# An antibody Fv against a DUF2288 domain

The target is a DUF2288 domain-containing protein from Bacteriovoracales.

Target sequence: MSKELKDKLKEEIDQASWAMLEDHYKRGAVFLVNKVELEDVGVALATDDTQKVKLWLDNEELVKVDEPHQKEWEKTANEKNFKFLIIQPYVLIQLLN

Starting Fv, numbered sequentially along each chain: VH: QVQLQQSGPELVKPGVSVKISCKASGYTFTFYRMYWVKQRPGQGLEWIGWIRPRDGATKYNEKFKGKATLTADTSSSTASMQLSSLTSEDSAVYFCARSIIFNFDYWGQGTSVTVSS VL: DIVLTQSPASLAVSLGQRATISCRASESVNDDGVDVMNWYQQKPGQPPKLLIYRASNLESGIPARFSGSGSRTDFTLTINPVEADDVATYYCQQSLDGSATFGSGTKLEIK

Predicted complex (target, then binder):
Amino acid sequence: MSKELKDKLKEEIDQASWAMLEDHYKRGAVFLVNKVELEDVGVALATDDTQKVKLWLDNEELVKVDEPHQKEWEKTANEKNFKFLIIQPYVLIQLLN
Amino acid sequence: QVQLQQSGPELVKPGVSVKISCKASGYTFTFYRMYWVKQRPGQGLEWIGWIRPRDGATKYNEKFKGKATLTADTSSSTASMQLSSLTSEDSAVYFCARSIIFNFDYWGQGTSVTVSS
Amino acid sequence: DIVLTQSPASLAVSLGQRATISCRASESVNDDGVDVMNWYQQKPGQPPKLLIYRASNLESGIPARFSGSGSRTDFTLTINPVEADDVATYYCQQSLDGSATFGSGTKLEIK
Repeated sequence: MSKELKDKLKEEIDQASWAMLEDHYKRGAVFLVNKVELEDVGVALATDDTQKVKLWLDNEELVKVDEPHQKEWEKTANEKNFKFLIIQPYVLIQLLN
Repeated sequence: QVQLQQSGPELVKPGVSVKISCKASGYTFTFYRMYWVKQRPGQGLEWIGWIRPRDGATKYNEKFKGKATLTADTSSSTASMQLSSLTSEDSAVYFCARSIIFNFDYWGQGTSVTVSS
Repeated sequence: DIVLTQSPASLAVSLGQRATISCRASESVNDDGVDVMNWYQQKPGQPPKLLIYRASNLESGIPARFSGSGSRTDFTLTINPVEADDVATYYCQQSLDGSATFGSGTKLEIK
């Protein structure tokens, strides 16, 4: 029985430290997801739902990770502070509670 | 830079087992599944199975259940495949390939297995 | 089991011309709006190299003269213009539900 794409992506979500994400940051691929479910952003990217992605970029629910984030997260680089989902070419991250 | 370094060629007798290794470097080993793919001389590609290193989960192509066993060692960033009860039909090049859900973006150089007649 | 049928099995194209390679799936490879079809190039003695993912997305570092199109069951890889470096065998591949099947391959030659 086939699972929905959202459920398949949810199964791929795992935890990561900043140190594990650093190479993806260097290539500009890391995006922070604030309050929206990580797998919902994953589905929108995989299906090319440009309306949802634009909305989230405009309201800062989806934010490209940049130097201020990197400087802050380096302070705890080896702590697993994130959950992540890879949707090529992007890596989506979300802070753990 | 991402690299998948496979173990060297194997020349073996029928009926024995062989273990092929694939050492990953240049990325976080636990982020990606590792697929294994068979290619017989002059022929196409056939997936064998995959392993998810973070928890050891596996899935096998039905044709290779009982033939192939996949393992991963996160401490050495190495995925391995054991092929059992080898026959001449197992003579092939075997690739490891990094994947997430949909595709294989990096491949090992291949390991040639030749089962002597 | 999804069967991928590539056509043609081999093809000879002049430098500077267009090459078109077809891949037909025995059933849809669309997963909730995503066509899970990929294309690889393989040169003799080398592993496959990813060209196109999710039907039409160009992999980083691959020249723009490679493109992919199609949906559901019918997919096309286009190389335009063909260059000498493109002599290789090309494979389509689907990844629906974590399984991975490959087409039989298309050998491209320069005439």

However plausible they seem, all structures and binding effects here were computed, not measured.

## The heavy-chain loops and the light-chain edge

The first step, H:R54K + H:I101Y, scored far below the starting design, which remained the baseline. (H: and L: mark the binder's heavy and light chains; unprefixed residues are the target's.) In CDR-H2, H:R54 had formed a salt bridge with D14 and a hydrogen bond to the E11 backbone, while H:I101 in CDR-H3 lay against L9 and E12. The variant could not be docked reliably. Lysine keeps the charge but offers fewer hydrogen-bonding geometries, and tyrosine needs more room, so either could have been responsible.

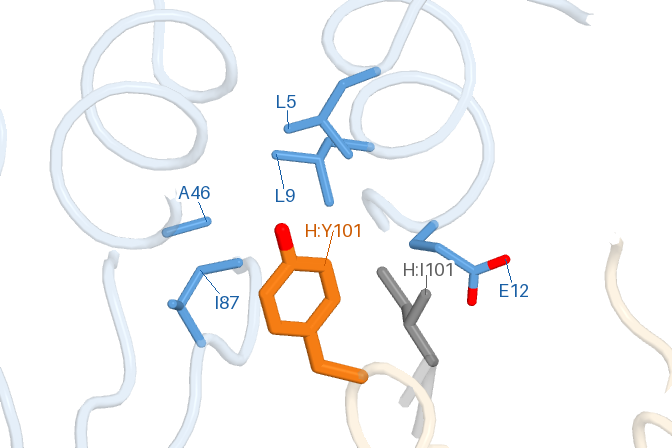
H:I101Y laid onto the baseline pose near L9 and E12, with the old side chain gray, the new one orange and target residues blue. Each close-up shows one of several predicted models, with close polar atoms joined by dashes; only those that persist from model to model count as bonds in the text.

H:F31N + H:F102N + L:Y53T was strongly disfavored by the calculation and was dropped. H:F31 in CDR-H1 had covered a hydrophobic patch of A16, M20, L21, F84 and I86. H:F102 in CDR-H3 had touched L5, and the framework residue L:Y53 had leaned on Q88. No dependable pose emerged, perhaps because small polar side chains could not replace the rings' packing.

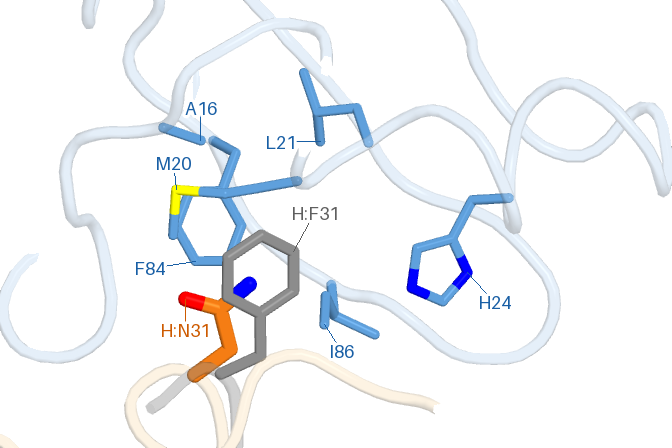
H:F31N superimposed on the baseline pose beside A16, M20, L21, F84 and I86.

With L:N57H + L:D97N, predicted affinity was higher, and the pair entered the baseline. L:N57 in CDR-L2 had lacked a stable partner, whereas histidine hydrogen-bonded to D48. In CDR-L3, the salt bridge from L:D97 to K8 became a neutral hydrogen bond. The added link to D48 was a plausible source of the gain.

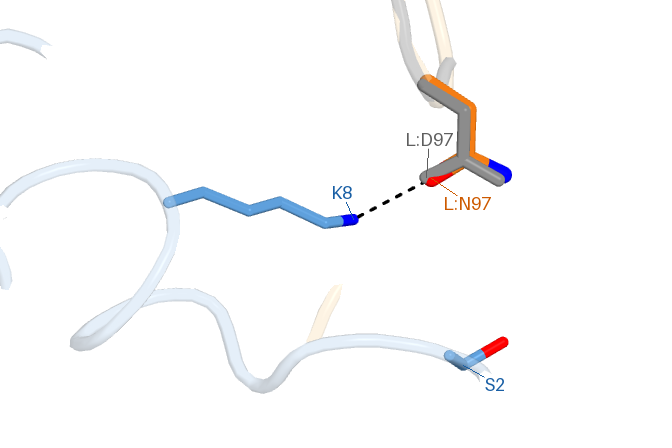
L:D97N with S2 and K8.

H:T28V improved the modelled interface and was also kept. Both threonine and valine at this CDR-H1 position rested on M20. Valine has nearly the same shape but a methyl in place of the hydroxyl, which probably suited the nonpolar methionine better.

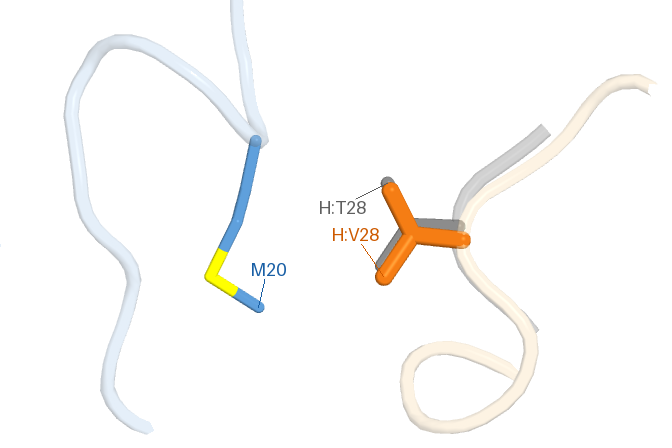
H:T28V beside M20.

H:R52T + H:I100P + H:F102L made binding much less likely, by the model, and was set aside. H:R52 in CDR-H2 had only grazed E11 and E12 in this baseline. In CDR-H3, H:I100 had packed against I86 and Q88, and H:F102 against L5 and A46. The variant's placement was uncertain. Proline may have distorted the loop, or leucine may have filled the ring's space poorly.

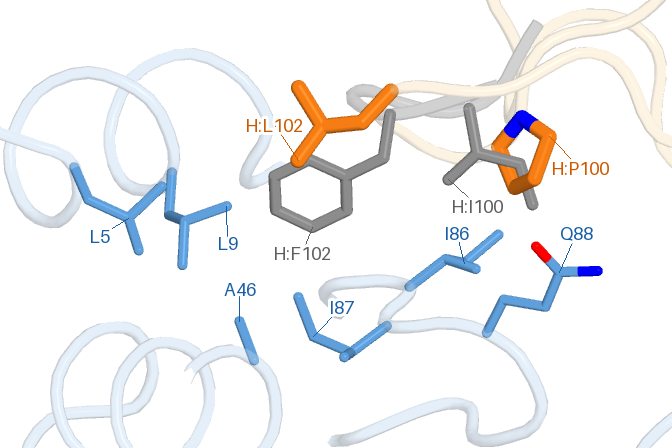
H:F102L and H:I100P among L5, A46, I86 and Q88.

## The hydrophobic patch and the region around Q88

H:F31H + L:D31Y + L:Y53N scored below the baseline and was not retained. Histidine kept M20, F84 and I86 and hydrogen-bonded to H24, but lost A16 and L21. In CDR-L1, tyrosine packed against K3 and L5 without the aspartate's salt bridge to K8, and L:N53 no longer reached Q88. Nearby, H:V28 shifted from M20 to H24, and H:Y32 replaced H:N103 as a hydrogen-bond partner of Q88. The new contacts apparently did not repay the losses.

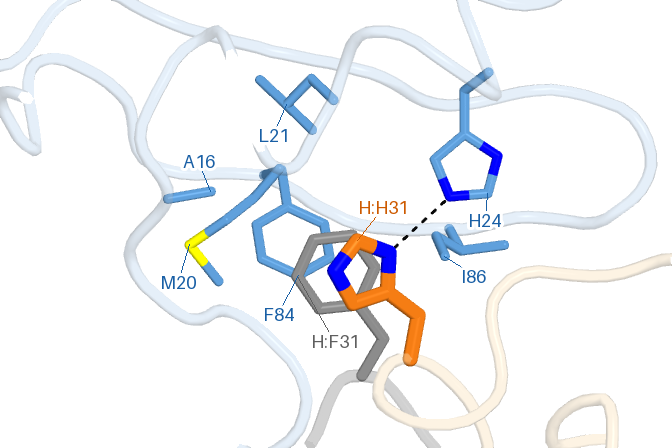
H:F31H with A16, M20, L21, H24, F84 and I86.

The calculation favored L:E59Q + L:G98F + L:S99T, which became the baseline. Glutamine in CDR-L2 preserved the hydrogen bond to Q88 while removing a negative charge, possibly helpful against an acidic target. In CDR-L3, phenylalanine packed against E12 where glycine had made no lasting contact, and neither residue at L:99 engaged the target. The added packing may have helped, but it was not tested alone.

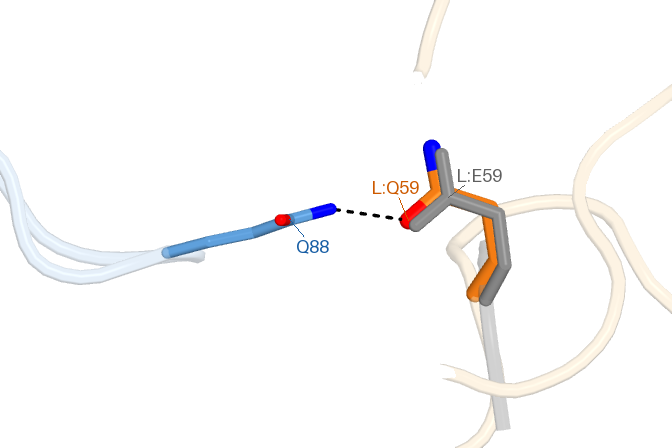
L:E59Q next to Q88.

The reversion L:N97D left predicted affinity about the same, so asparagine stayed. The hydrogen bond to K8 became a salt bridge again, to no evident advantage, perhaps because a charged group costs more to strip of water. This suggested that L:N57H had supplied the third step's gain, although the baseline had since changed.

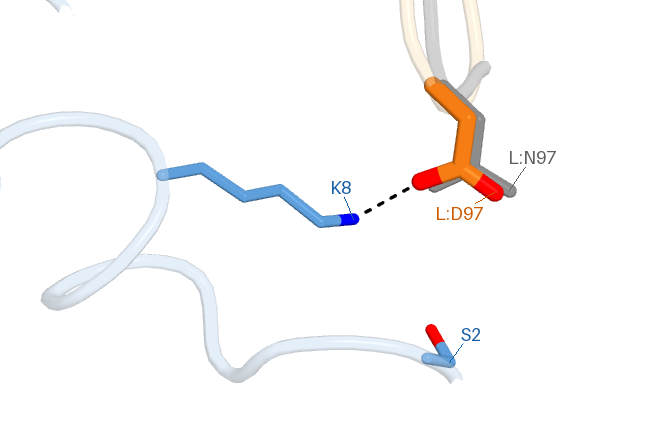
L:N97D with S2 and K8.

Predicted affinity was far lower for H:F31V + L:R54W, and neither substitution was carried forward. H:F31 had spanned the hydrophobic patch, while L:R54 in CDR-L2 had paired with D48 and hydrogen-bonded to the backbones of A46 and Q88. The model found no convincing pose. Valine was probably too short for the patch, and tryptophan could hardly reproduce arginine's polar network.

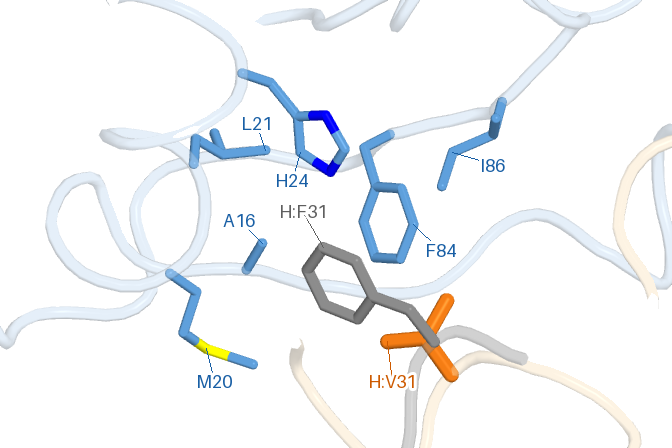
H:F31V overlaid on the baseline pose near A16, M20, L21, F84 and I86.

H:Y32L + L:V34L + L:R54F made the modelled interface deteriorate sharply and was discarded. Leucine in CDR-H1 only brushed I86, where tyrosine had packed. L:L34 in CDR-L1 kept L5 and A46 but lost T47. Phenylalanine scarcely reached A46 and made none of the arginine's bonds, and the salt bridge from H:R52 to E12 also disappeared. Both aromatic replacements of L:R54 had thus fared badly, consistent with a need for its charge and hydrogen-bond donors, though neither came alone.

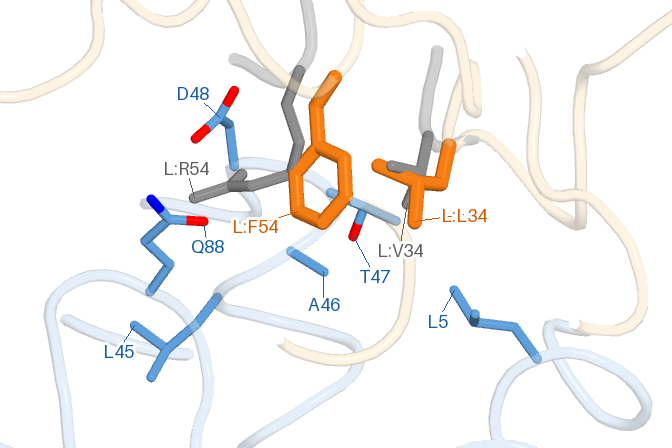
L:V34L and L:R54F around L5, A46, T47, D48 and Q88.

H:A57S + H:I100N + L:M37L was more likely to bind, by the model, and was adopted. H:I100 had been packing against I86, whereas asparagine lay against Q88 and hydrogen-bonded to it, as two amides readily can. H:57 in CDR-H2 and L:37 in CDR-L1 had no persistent target contact before or after. The new bond was the most visible explanation, but those two substitutions could have helped indirectly.

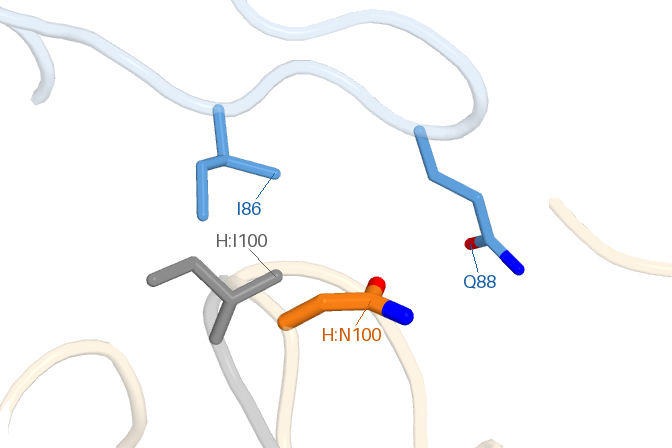
H:I100N with I86 and Q88.

## The N-terminal helix and its neighbors

H:I101V + L:D31M scored below the baseline and was left behind. Valine still touched L9 and E12, though with one carbon fewer. Methionine packed along E4, L5 and K8 but gave up the salt bridge to K8. L:D32 gained a hydrogen bond to the E4 backbone, and L:F98 reached K8. These additions seemingly could not offset the lost charge pair, the smaller side chain, or both.

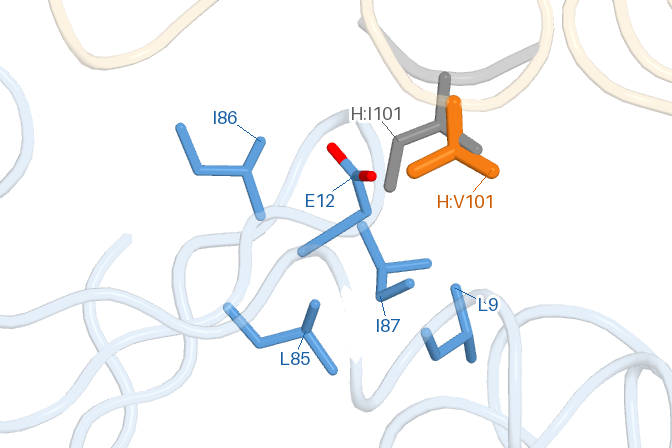
H:I101V near L9, E12, I86 and I87.

The calculation heavily disfavored H:R33N + L:Y53S + L:Q59T, leaving the baseline unchanged. In CDR-H1, arginine's salt bridge with E12 dwindled to a glancing contact from asparagine. Serine and threonine both fell short of Q88, which also lost its hydrogen bonds from H:N103 and L:R54. The shorter side chains appeared to loosen two anchoring sites at once.

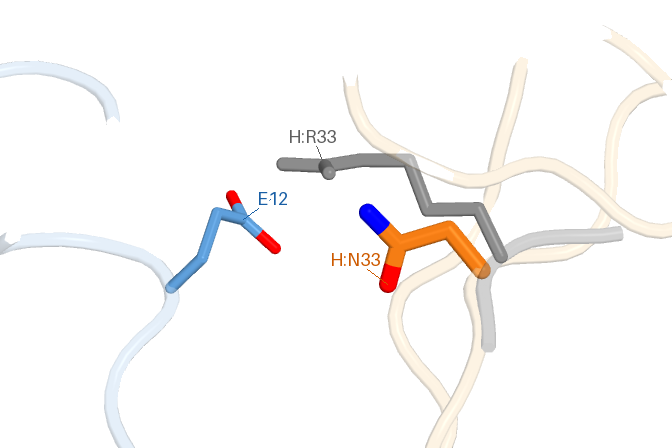
H:R33N beside E12.

For H:T30L + H:F31L + H:N100F, predicted affinity was much lower, and the variant was rejected. H:30 in CDR-H1 lost its faint contact with M20, and H:L31 retained only M20 and F84 of the patch. H:F100 exchanged the bond to Q88 for packing against E12, F84, L85 and I86, while H:I101 lost L9 and E12. The new ring may have displaced its neighbor, and leucine seemed an incomplete substitute for H:F31.

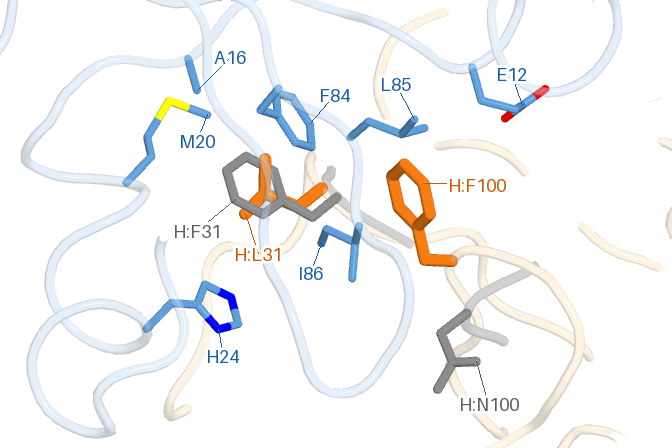
H:F31L and H:N100F among E12, M20, F84, L85 and I86.

H:V28G + H:R54V + L:D31L scored far below the baseline and was not kept. The original side chains had packed on M20, bound D14 and the backbones of E11 and E12, and paired with K8, respectively. No trustworthy pose remained. Glycine has no side chain to pack, and valine and leucine cannot form salt bridges, so all three may have contributed.

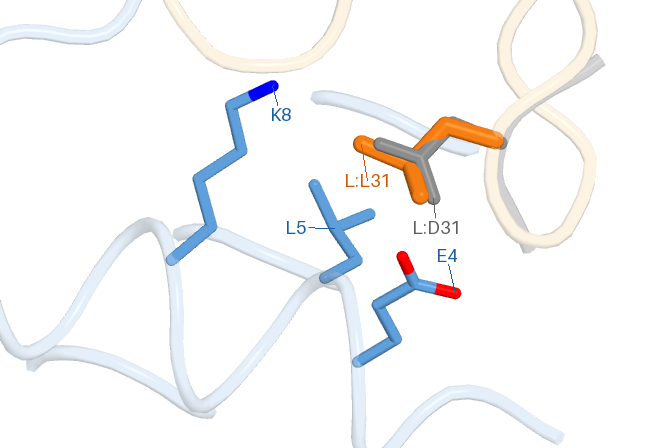
L:D31L near E4, L5 and K8.

H:F104M left the modelled interface about as good as before, and phenylalanine was retained. Neither side chain at this CDR-H3 position made steady contact with the target, which may explain the indifference.

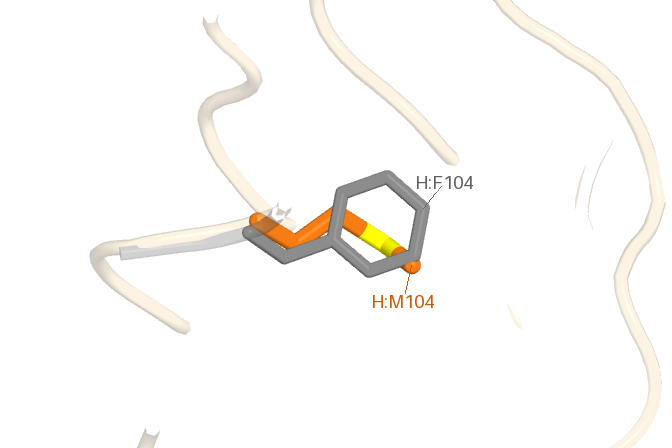
H:F104M, with no target residue close enough to be drawn.

## The whole interface

The best design came from the eleventh step and carried H:T28V + H:A57S + H:I100N + L:M37L + L:N57H + L:E59Q + L:D97N + L:G98F + L:S99T. It scored far above the start, with a confidently predicted interface.

Final Fv: VH: QVQLQQSGPELVKPGVSVKISCKASGYVFTFYRMYWVKQRPGQGLEWIGWIRPRDGSTKYNEKFKGKATLTADTSSSTASMQLSSLTSEDSAVYFCARSNIFNFDYWGQGTSVTVSS VL: DIVLTQSPASLAVSLGQRATISCRASESVNDDGVDVLNWYQQKPGQPPKLLIYRASHLQSGIPARFSGSGSRTDFTLTINPVEADDVATYYCQQSLNFTATFGSGTKLEIK

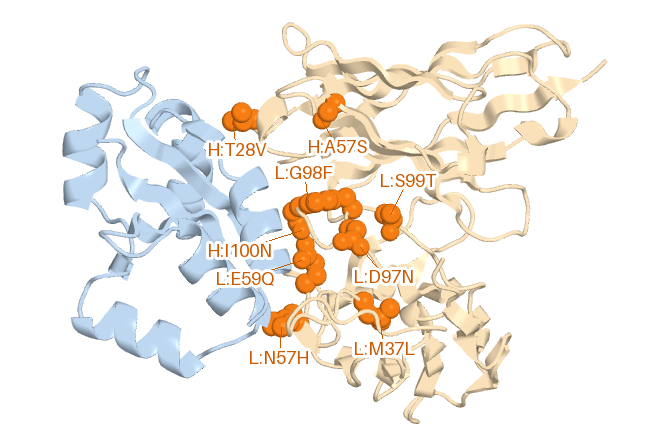
The final complex, with the target pale blue, the binder pale orange and side chains that differ from the start as orange spheres.

The predictions favored a large nonpolar ring at H:31 over A16, M20, L21, F84 and I86, flanked by valine at H:28 and tyrosine at H:32. Hydrophobic H:I101, H:F102 and L:V34 covered L9, L5 and A46, and L:F98 added packing against E12.

Around this packing, the model preferred matched polar partners: arginines at H:33 and H:52 for E12, H:R54 for D14, L:R54 and L:H57 for D48, and L:D31 for K8. At L:97, asparagine and aspartate served about equally. Q88 was held by the amides of H:N100, H:N103 and L:Q59, with L:Y53 alongside.

The calculations argued against shrinking the aromatic contacts, replacing the interface arginines, trading L:D31 for nonpolar bulk, or putting proline or phenylalanine at H:100. Because those substitutions all came in combinations, each individual preference remains an inference.